Computed lessons in nanobody design against a CarD-like domain

Target, the CarD-like/TRCF RNAP-interacting domain-containing protein from Gemmatimonadota: MKILREGDRGYALAPERGRVEIVYEYRTVELEKSKAMVSNVLVGVDTETGDVLTVPAQSTPKLKAAREAKKREVMSVRMPRELDDVLHLVADRYRVAPRQFAPAVIRYYLTLACANGDVAQRLRTLSKTRLATGRCQKALRLRIQRELVVWLRDIAVATEGATKSDMVRGAIVAAKEDVLDGRARERQRQLEAIARAV

Starting binder, a nanobody numbered sequentially along the chain: EVQLVESGGGLVQAGGSLRLSCAASGRTFSDFSMGWFRQAPGKERTFVARISDSGSYTYYADSVKGRFTISRDNAKNTVYLQMNSLKPEDTAIYYCAAKLFRSGFRNTTYWGQGTQVTVSS

Computed backbone of the complex, before any changes:
């Protein structure tokens, strides 16, 4: 595959102008659907109008990756240090890093809660247990998908005004009960499959 | 959207100089390829000069090459056209243009209101 360089010249068809000279330049491209701006994309540009007339094959993977990227946010949840220990114990059980696994555990339990209001209420109830309400707090910083932040809010509101923190702390306690206390064989199996995919 | 405001036009004697400015607002200026176009009375708008978004590449119409210089200052969100050795045939309304490329081969051009340049003999 020949790699084009910035400043290389060529020709392309412009709709109303026929065959025109182009130059390859790095440009920022706005994606149609997401409106995301993708910088440093090599494109073939009409030297006069500045219009992009061609996108070379070497640029396609960068644009594809940008279309497929999911927007992530940092969410901070304060919790007792004992819940951080629980998260590490569950992650260690499945031999995964806690920071990579925590968003997956939260998503798993929220997915169940979306399907079943009894699970949502379980998370709220567990968020009020002694394990989840201790004084010695730590900030857990999660890089999570924006859609999950919306789910946390929506489920929290639907669960008699629970907070996003309540749902997250409740999910960690639920993981302790299901995995460490050995309460739920099917959920353990599903969490193991999720951990392998992290 | 993008708003473009030209300034610096006016009346000048042949052989004189003018410097046009185009201030941009509303979106990230460094995302745009910038250009100058002109329209003489009764004629179509024609290309004058273009500068890449980084400023590394400049392009000129043959009729202005050597006399006009395009530049940009991304910190000030401004593109400039230094016009030297002006001739009566340079008389036109000068328009600033900003080019945005959207995927799916959708090119969008934002135009300024134009500034009049008149070169008397």
């Amino acid at each position: 595959m020949k790699i084009l360089r910035e400043g290389d010249r060529g020709y392309a068809l412009a709709p109303e102008r026929g065959r025109v000279e182009i130059v390859y330049e790095y440009r920022t491209v706005e994606l149609e659907k997401s409106k995301a701006m993708v910088s440093n994309v090599l494109v073939g540009v009409d030297t006069e109008t500045g219009d992009v007339l061609t996108v070379p094959a070497q640029s396609t993977p960068k644009l594809k990756a940008a279309r497929e990227a999911k927007k992530r946010e940092v969410m901070s949840v304060r919790m007792p240090r004992e819940l951080d220990d629980v998260l590490h114990l569950v992650a260690d059980r499945y031999r995964v890093a806690p920071r990579q696994f925590a968003p997956a555990v939260i998503r798993y339990y929220l997915t169940l809660a979306c399907a079943n209001g009894d699970v949502a209420q379980r998370l709220r109830t567990l968020s009020k247990t002694r394990l989840a309400t201790g004084r010695c707090q730590k900030a857990l910083r999660l890089r999570i998908q924006r859609e999950l932040v919306v789910w946390l809010r929506d489920i929290a509101v639907a669960t008699e005004g629970a907070t996003k923190s309540d749902m997250v702390r409740g999910a960690i306690v639920a993981a302790k009960e299901d995995v460490l206390d050995g309460r739920a064989r099917e959920r353990q199996r599903q969490l193991e499959a999720i951990a392998r995919a992290v | 959207e993008v708003q473009l405001v030209e300034s610096g036009g006016g009346l000048v004697q042949a052989g004189g100089s003018l410097r046009l400015s185009c201030a941009a607002s509303g979106r990230t200026f460094s995302d745009f390829s910038m250009g100058w176009f002109r329209q003489a009375p009764g004629k179509e708008r024609t290309f004058v000069a273009r500068i890449s978004d980084s400023g590394s590449y400049t392009y000129y119409a043959d009729s202005v090459k050597g006399r006009f210089t395009i530049s940009r200052d991304n910190a000030k969100n401004t593109v400039y056209l230094q016009m030297n050795s002006l001739k009566p045939e340079d008389t036109a309304i000068y328009y600033c243009a900003a080019k945005l490329f959207r995927s799916g081969f959708r090119n969008t051009t934002y135009w300024g209101q134009g500034t009049q340049v008149t070169v008397s003999s």

Every structure and every verdict below is a prediction model's opinion of the interface; nothing here was measured in a lab.

1. Problem: The incumbent is the starting nanobody. Identify the impact on its binding strength of two CDR2 mutations made together: phenylalanine in place of Tyr57 and lysine in place of Tyr59. Tyr57 packs against target Glu6 and Gly7, while Tyr59 packs on target Val23 and hydrogen-bonds to target Glu25. Solution: Predicted binding strength is unaffected, and the incumbent stays. Phe57 now leans on target Val23 and Thr47. Lys59 gives up Glu25 but forms a salt bridge with target Glu48 and a hydrogen bond to target Thr47. One set of contacts probably offsets the other, since a positive side chain has acidic partners to choose from here.

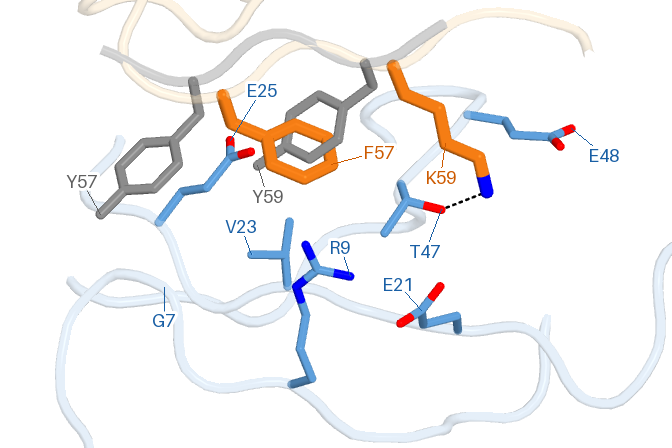
Close-up of lysine in place of Tyr59 and phenylalanine in place of Tyr57, with the old side chains in gray, the new ones in orange and target residues, including Val23, Glu25, Thr47 and Glu48, in blue. These views use one predicted model apiece and draw its polar contacts as dashes; the text follows the consensus of the predictions, so the two can differ.

2. Problem: Does putting histidine in place of Tyr57, together with serine in place of Leu100, cost us anything in binding to the target? Tyr57 in CDR2 still packs on target Glu6 and Gly7. Leu100, in CDR3, only grazes target Arg27, Glu30 and Met37. Solution: No cost is predicted; binding holds, and the incumbent stays. His57 keeps Glu6 but loses Gly7, and Ser100 is left near Arg27 alone. Elsewhere the binder's Arg27 loses its salt bridge with target Glu30, while its Lys99 and Arg102 pick up packing on target Asp51 and Glu32. These gains and losses may roughly cancel.

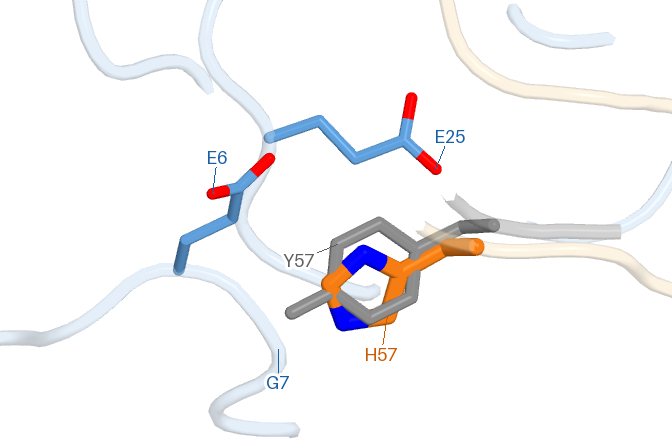
Close-up of histidine in place of Tyr57, with target residues Glu6, Gly7 and Glu25.

3. Problem: Predict the consequence for target engagement of glutamate in place of Lys99. This CDR3 lysine forms a salt bridge with target Asp51, its side chain hydrogen-bonds to the backbone of target Thr49, and its own backbone hydrogen-bonds to target Arg27. Solution: Probably weaker engagement, so the incumbent stays. The backbone bond to Arg27 survives and Glu99 packs on target Gly50 and Asp51, but the salt bridge and the bond to Thr49 are gone. The likely reason is charge: a negative side chain now sits close to the negative Asp51.

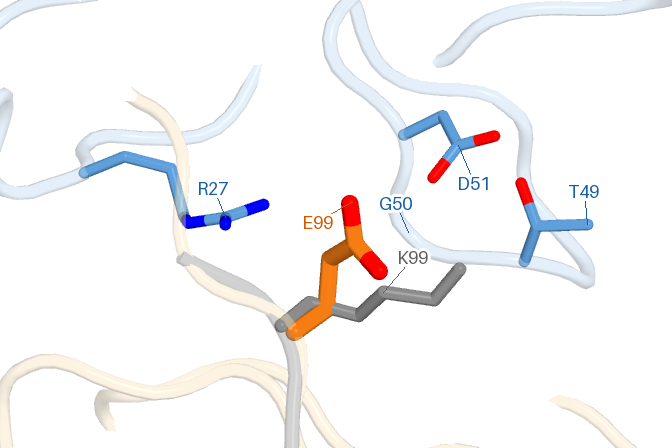
Close-up of glutamate in place of Lys99, with target residues Arg27, Thr49, Gly50 and Asp51.

4. Problem: Identify the impact on binding strength of phenylalanine in place of Tyr57, this time alone. The tyrosine packs on target Glu6 and Gly7 from CDR2. Solution: Predicted binding strength is unaffected, and the incumbent stays. Phe57 packs on the same two residues. The side chain of Asp31, in CDR1, loses its hydrogen bond to target Thr28, with no visible penalty overall. The tyrosine's hydroxyl seems to contribute little, which fits its lack of any hydrogen bond to the target.

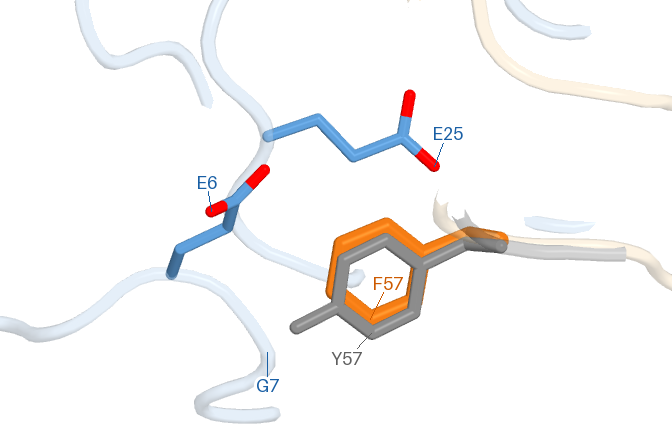
Close-up of phenylalanine in place of Tyr57, with target residues Glu6, Gly7 and Glu25.

5. Problem: Does leucine in place of Tyr57 cost us anything? The residue to be replaced is the same CDR2 tyrosine, resting on target Glu6 and Gly7. Solution: No, it is predicted to gain binding, and Leu57 is carried forward in a new incumbent. Leu57 packs on Glu6 and Gly7 and adds target Glu25, while nearby Ser56 gains a hydrogen bond to Glu6. One less welcome change is that the binder's Arg50 now lies close to target Arg27, a like charge. A compact, flexible aliphatic side chain may suit this spot better than a ring, though the contacts only partly explain the gain.

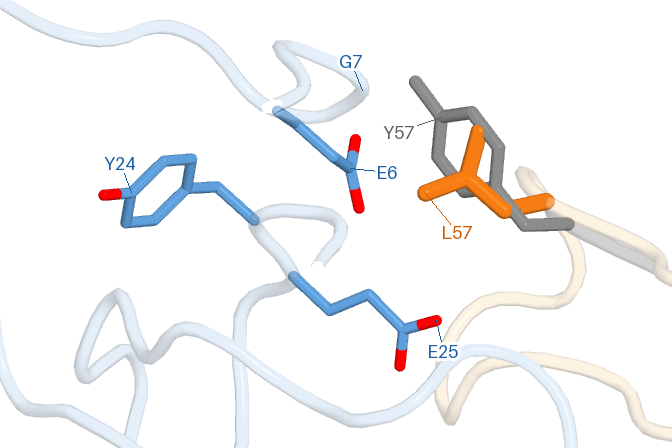
Close-up of leucine in place of Tyr57, with target residues Glu6, Gly7, Tyr24 and Glu25.

6. Problem: Predict the consequence for target engagement of leucine in place of the binder's Arg27 and lysine in place of its Arg50. Arg27, in CDR1, forms a salt bridge with target Glu30. Arg50, in CDR2, forms one with target Glu25, hydrogen-bonds through its side chain to the backbone of target Thr47, and packs on Thr47 and Gly50. Solution: Probably weaker engagement; the incumbent stays. Leu27 finds no steady partner. Lys50 keeps the salt bridge with Glu25 and the packing on Gly50 but loses Thr47. Tyr59 also lets go of Glu25. Losing one salt bridge outright is a plausible cause, but the two mutations came together and their shares are unknown.

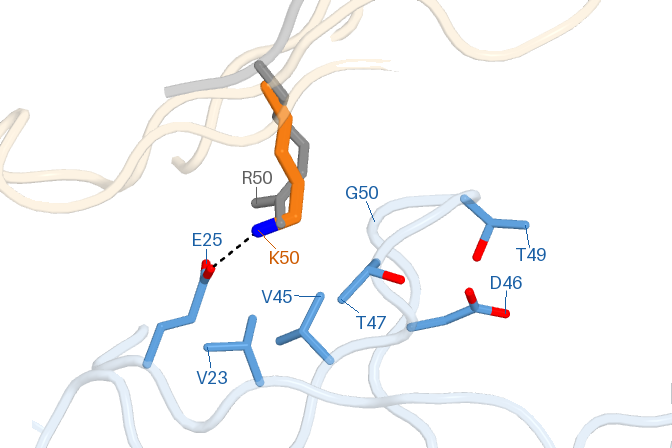
Close-up of lysine in place of Arg50, with target residues including Glu25, Thr47 and Gly50.

7. Problem: Identify the impact on binding strength of tyrosine in place of Leu57 and valine in place of Phe101. Leu57 packs on target Glu6, Gly7 and Glu25. Phe101, in CDR3, packs on target Val29, Val52 and Val55, and its backbone pairs with that of target Glu30. Solution: Binding strength is predicted to fall sharply, and the incumbent stays. Tyr57 packs on Glu6 and Gly7 and hydrogen-bonds to the backbone of Glu6, but Ser56 loses its bond to that residue. Val101 keeps the backbone pairing, Val29 and Val52, but no longer reaches Val55. A smaller side chain covering less of a greasy patch may contribute, alongside the loss of Leu57; the pair cannot be split.

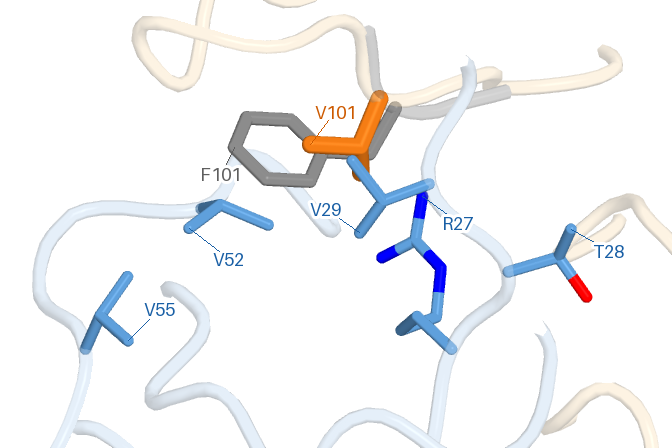
Close-up of valine in place of Phe101, with target residues Arg27, Thr28, Val29, Val52 and Val55.

8. Problem: Does leucine in place of Asp53, with tyrosine in place of Phe101, cost us anything? Asp53, in CDR2, sits loosely near target Tyr26, Arg27 and Thr28. Phe101 packs on target Val29, Val52 and Val55 and pairs through its backbone with Glu30. Solution: No, the variant is predicted to gain binding, and both mutations are carried forward. Leu53 now packs on Arg27 and Thr28. Tyr101 keeps the backbone pairing, Val29 and Val52, though not Val55. The new packing by Leu53 is the clearest improvement in the contacts, but neither mutation is tested alone.

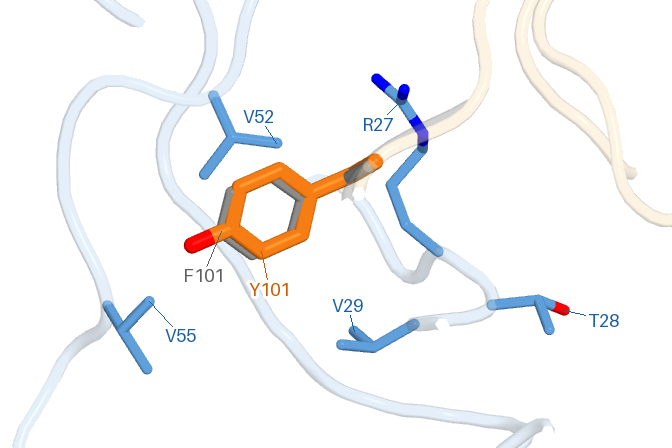
Close-up of tyrosine in place of Phe101, with target residues Arg27, Thr28, Val29, Val52 and Val55.

9. Problem: Predict the consequence for target engagement of asparagine in place of Ser52 and glycine in place of Leu100. Ser52, in CDR2, barely meets target Glu25. Leu100, in CDR3, lies loosely near target Arg27, Glu30 and Met37. Solution: Probably stronger engagement, and both mutations join the incumbent. Asn52 hydrogen-bonds to target Glu6 and packs on Glu25, while Gly100 stays only near Arg27. Around them, Lys99 trades contacts with target Thr49 for a backbone hydrogen bond to Arg27 and packing on Gly50. A longer polar side chain beside acidic residues is a likely help, though the share due to Gly100 is open.

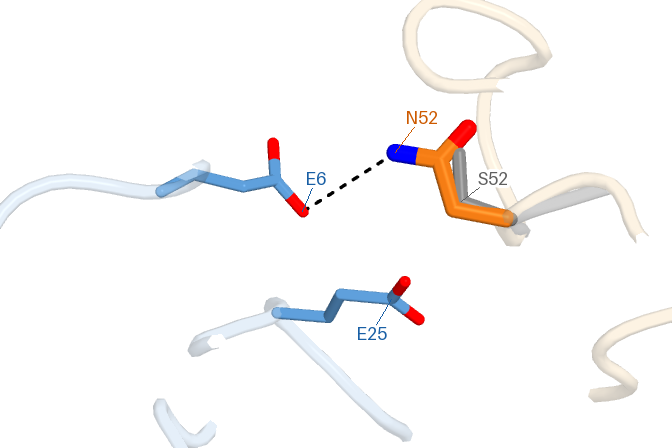
Close-up of asparagine in place of Ser52, with target residues Glu6 and Glu25.

10. Problem: Identify the impact on binding strength of threonine in place of Asp31 and tyrosine in place of Asn52. Asp31, in CDR1, hydrogen-bonds to target Thr28 and packs on it. Asn52 hydrogen-bonds to target Glu6 and packs on Glu25. Solution: Binding strength is predicted to drop steeply; the incumbent stays. The model can no longer settle on where the binder sits, so no new contacts can be read for either residue. Losing two polar side chains that had partners may matter, but nothing here says which mutation does the harm.

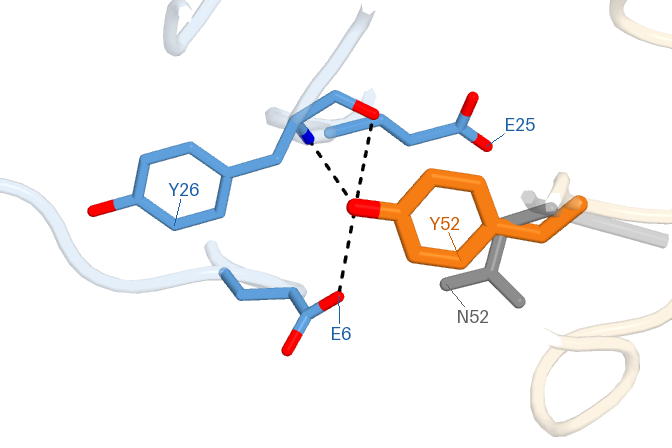
Close-up of tyrosine in place of Asn52, with target residues Glu6, Glu25 and Tyr26.

11. Problem: Does phenylalanine in place of Arg50 cost us anything? This CDR2 arginine has a salt bridge with target Glu25, a side-chain hydrogen bond to the backbone of target Thr47, and packing on target Gly50. Solution: Yes, a large loss of binding is predicted, and the incumbent stays. Phe50 packs on Thr49 and Gly50 but can replace neither polar link. The binder's Arg27 also loses its salt bridge with target Glu30. The likely reason is that an uncharged ring leaves acidic Glu25 without its positive partner.

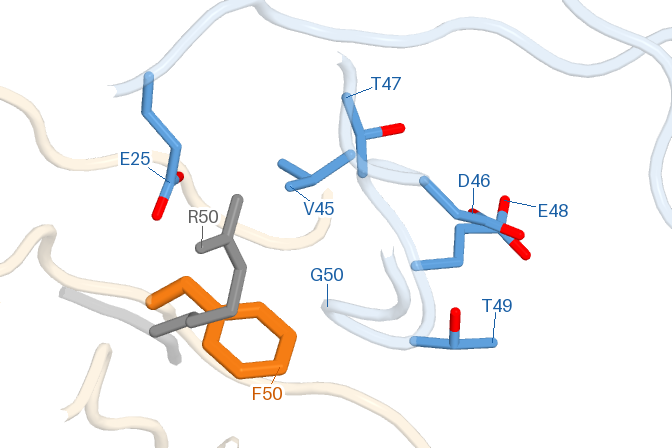
Close-up of phenylalanine in place of Arg50, with target residues including Glu25, Thr47, Thr49 and Gly50.

12. Problem: Predict the consequence for target engagement of serine in place of Gly104. This CDR3 glycine has no steady contact with the target. Solution: Probably no change in engagement, so the incumbent stays. Ser104 comes only loosely near target Glu32, while neighboring Ser103 loses its side-chain hydrogen bond to the backbone of Glu32. A small side chain at a position that carries no contact would be expected to matter little.

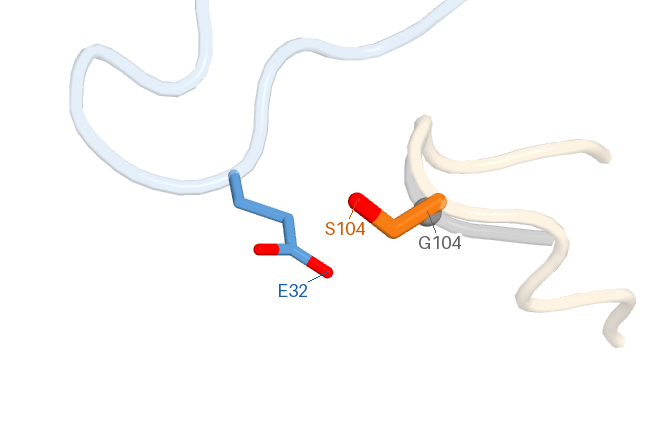
Close-up of serine in place of Gly104, with target residue Glu32.

13. Problem: Identify the impact on binding strength of serine in place of Asn52 and phenylalanine in place of Tyr101. Asn52 hydrogen-bonds to target Glu6 and packs on Glu25. Tyr101 packs on target Val29 and Val52 and pairs by backbone with Glu30. Solution: Binding strength is predicted to decrease, and the incumbent stays. Ser52 barely meets Glu25, although Ser56 picks up a hydrogen bond to Glu6. Phe101 keeps every contact Tyr101 had. The contacts therefore point toward the shortened side chain at 52, without proving it.

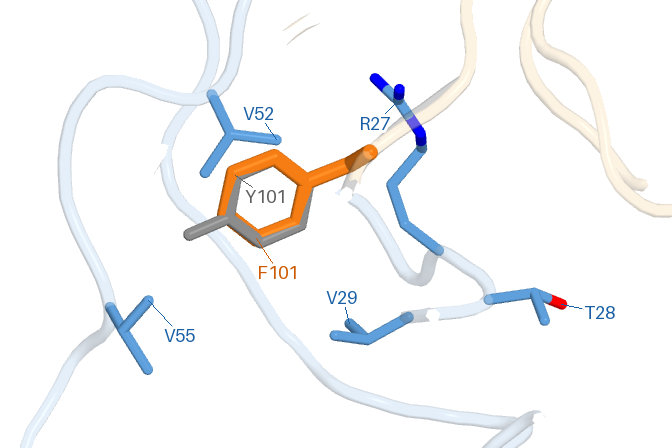
Close-up of phenylalanine in place of Tyr101, with target residues Arg27, Thr28, Val29, Val52 and Val55.

14. Problem: Does phenylalanine in place of Leu53 cost us anything? In the incumbent, this CDR2 leucine packs on target Arg27. Solution: Yes, a large loss of binding is predicted; the incumbent stays. Phe53 packs on target Tyr26 instead, while Ser33 moves onto Arg27 and Ser56 gains a hydrogen bond to Glu6. The bulkier ring may fit poorly, but these contacts alone do not explain so large a drop.

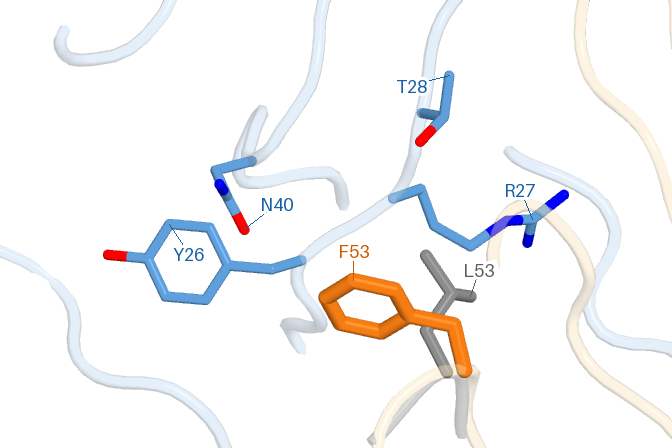
Close-up of phenylalanine in place of Leu53, with target residues Tyr26, Arg27, Thr28 and Asn40.

15. Problem: Predict the consequence for target engagement of methionine in place of Leu57, which packs on target Glu6 from CDR2. Solution: Probably no change in engagement, and the incumbent stays. Met57 packs on Glu6 and also touches Gly7. Both side chains are flexible, nonpolar and similar in size, so a close match is unsurprising.

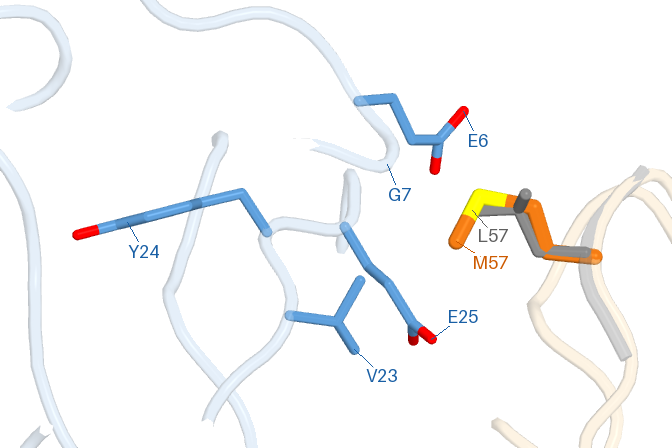
Close-up of methionine in place of Leu57, with target residues Glu6, Gly7, Val23, Tyr24 and Glu25.

16. Problem: Identify the impact on binding strength of aspartate in place of Ser103 and lysine in place of Arg106, both in CDR3. Ser103 pairs by backbone with target Glu30, and its side chain hydrogen-bonds to the backbone of target Glu32. Arg106 forms a salt bridge with Glu32. Solution: Predicted binding strength is unaffected; the incumbent stays. Asp103 keeps the backbone pairing, packs on target Leu31 and forms a salt bridge with target Arg67. Lys106 keeps its salt bridge with Glu32. Preserving the positive charge at 106 probably helps the variant hold level.

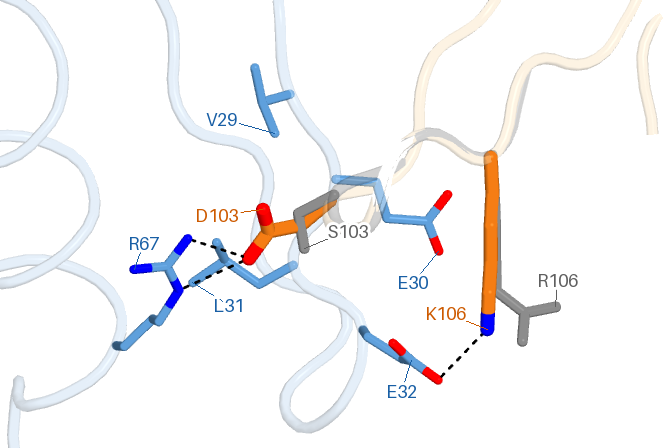
Close-up of aspartate in place of Ser103 and lysine in place of Arg106, with target residues Val29, Glu30, Leu31, Glu32 and Arg67.

17. Problem: Does serine in place of Leu53, with tryptophan in place of Gly100, cost us anything? Leu53 packs on target Arg27, and Gly100 only skirts that same residue. Solution: Yes, a loss of binding is predicted, and the incumbent stays. Ser53 hydrogen-bonds to the backbone of target Tyr26 but gives up Arg27. Trp100 looks productive, with a hydrogen bond to target Glu30 and packing on Glu30 and Met37, yet the variant still falls behind. Losing the leucine's nonpolar packing may outweigh those additions, though the pair leaves this uncertain.

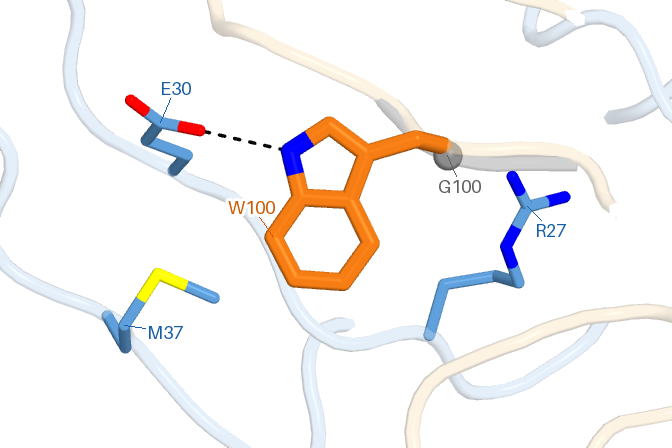
Close-up of tryptophan in place of Gly100, with target residues Arg27, Glu30 and Met37.

18. Problem: Predict the consequence for target engagement of glycine in place of Ser56 and aspartate in place of Asn107. Ser56, in CDR2, lightly brushes target Glu6. Asn107, in CDR3, packs on target Asp51, and its side chain hydrogen-bonds to the backbone of target Val52. Solution: Probably much weaker engagement; the incumbent stays. Gly56 has no steady contact. Asp107 keeps both of the asparagine's contacts but brings a negative charge close to Asp51, and Arg102 loses its packing on Glu32. Like-charge repulsion is a plausible cause, though the loss of Ser56 may also play a part.

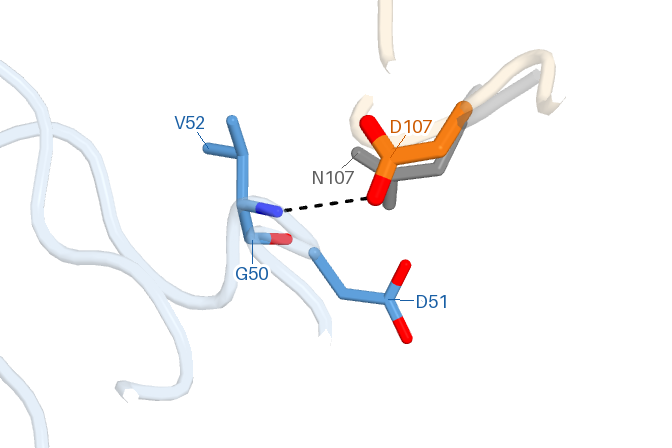
Close-up of aspartate in place of Asn107, with target residues Gly50, Asp51 and Val52.

The overall best is the incumbent left standing. It differs from the starting nanobody by leucine in place of Tyr57, leucine in place of Asp53, tyrosine in place of Phe101, asparagine in place of Ser52 and glycine in place of Leu100, and it is predicted to bind far better than the start: EVQLVESGGGLVQAGGSLRLSCAASGRTFSDFSMGWFRQAPGKERTFVARINLSGSLTYYADSVKGRFTISRDNAKNTVYLQMNSLKPEDTAIYYCAAKGYRSGFRNTTYWGQGTQVTVSS

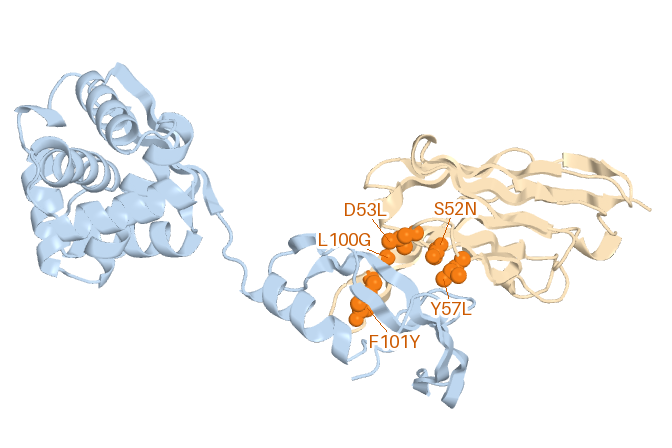
The whole final complex, with the target in pale blue, the binder in pale orange and the side chains that differ from the start shown as orange spheres.

What this target wants from a binder

The predictions favor matching the target's many acidic residues with positive side chains. Arg50 is the clearest case: it serves Glu25 and Thr47, and phenylalanine there is costly. Lys99 faces Asp51, where glutamate does worse. At 106, lysine appears to stand in for arginine opposite Glu32. Avoid adding negative charge near Asp51; aspartate at 107 points the same way, though it was tested alongside another mutation.

CDR2 wants side chains of the right size. Leucine is favored at 57, methionine matches it, and the aromatic residues tried there bring no gain over the original tyrosine. Leucine also looks best at 53, where phenylalanine does much worse. At 52, asparagine, which can reach Glu6 and Glu25, is favored over serine, but every test there came with a second mutation.

In CDR3, residues 101 and 103 pair by backbone with Glu30. An aromatic residue at 101, set against Val29 and Val52, seems the safe choice; valine appeared only in a variant that lost heavily. Positions 103 and 104 look tolerant of the changes tried. Finally, added contacts do not guarantee a better prediction, as the variant with tryptophan at 100 shows.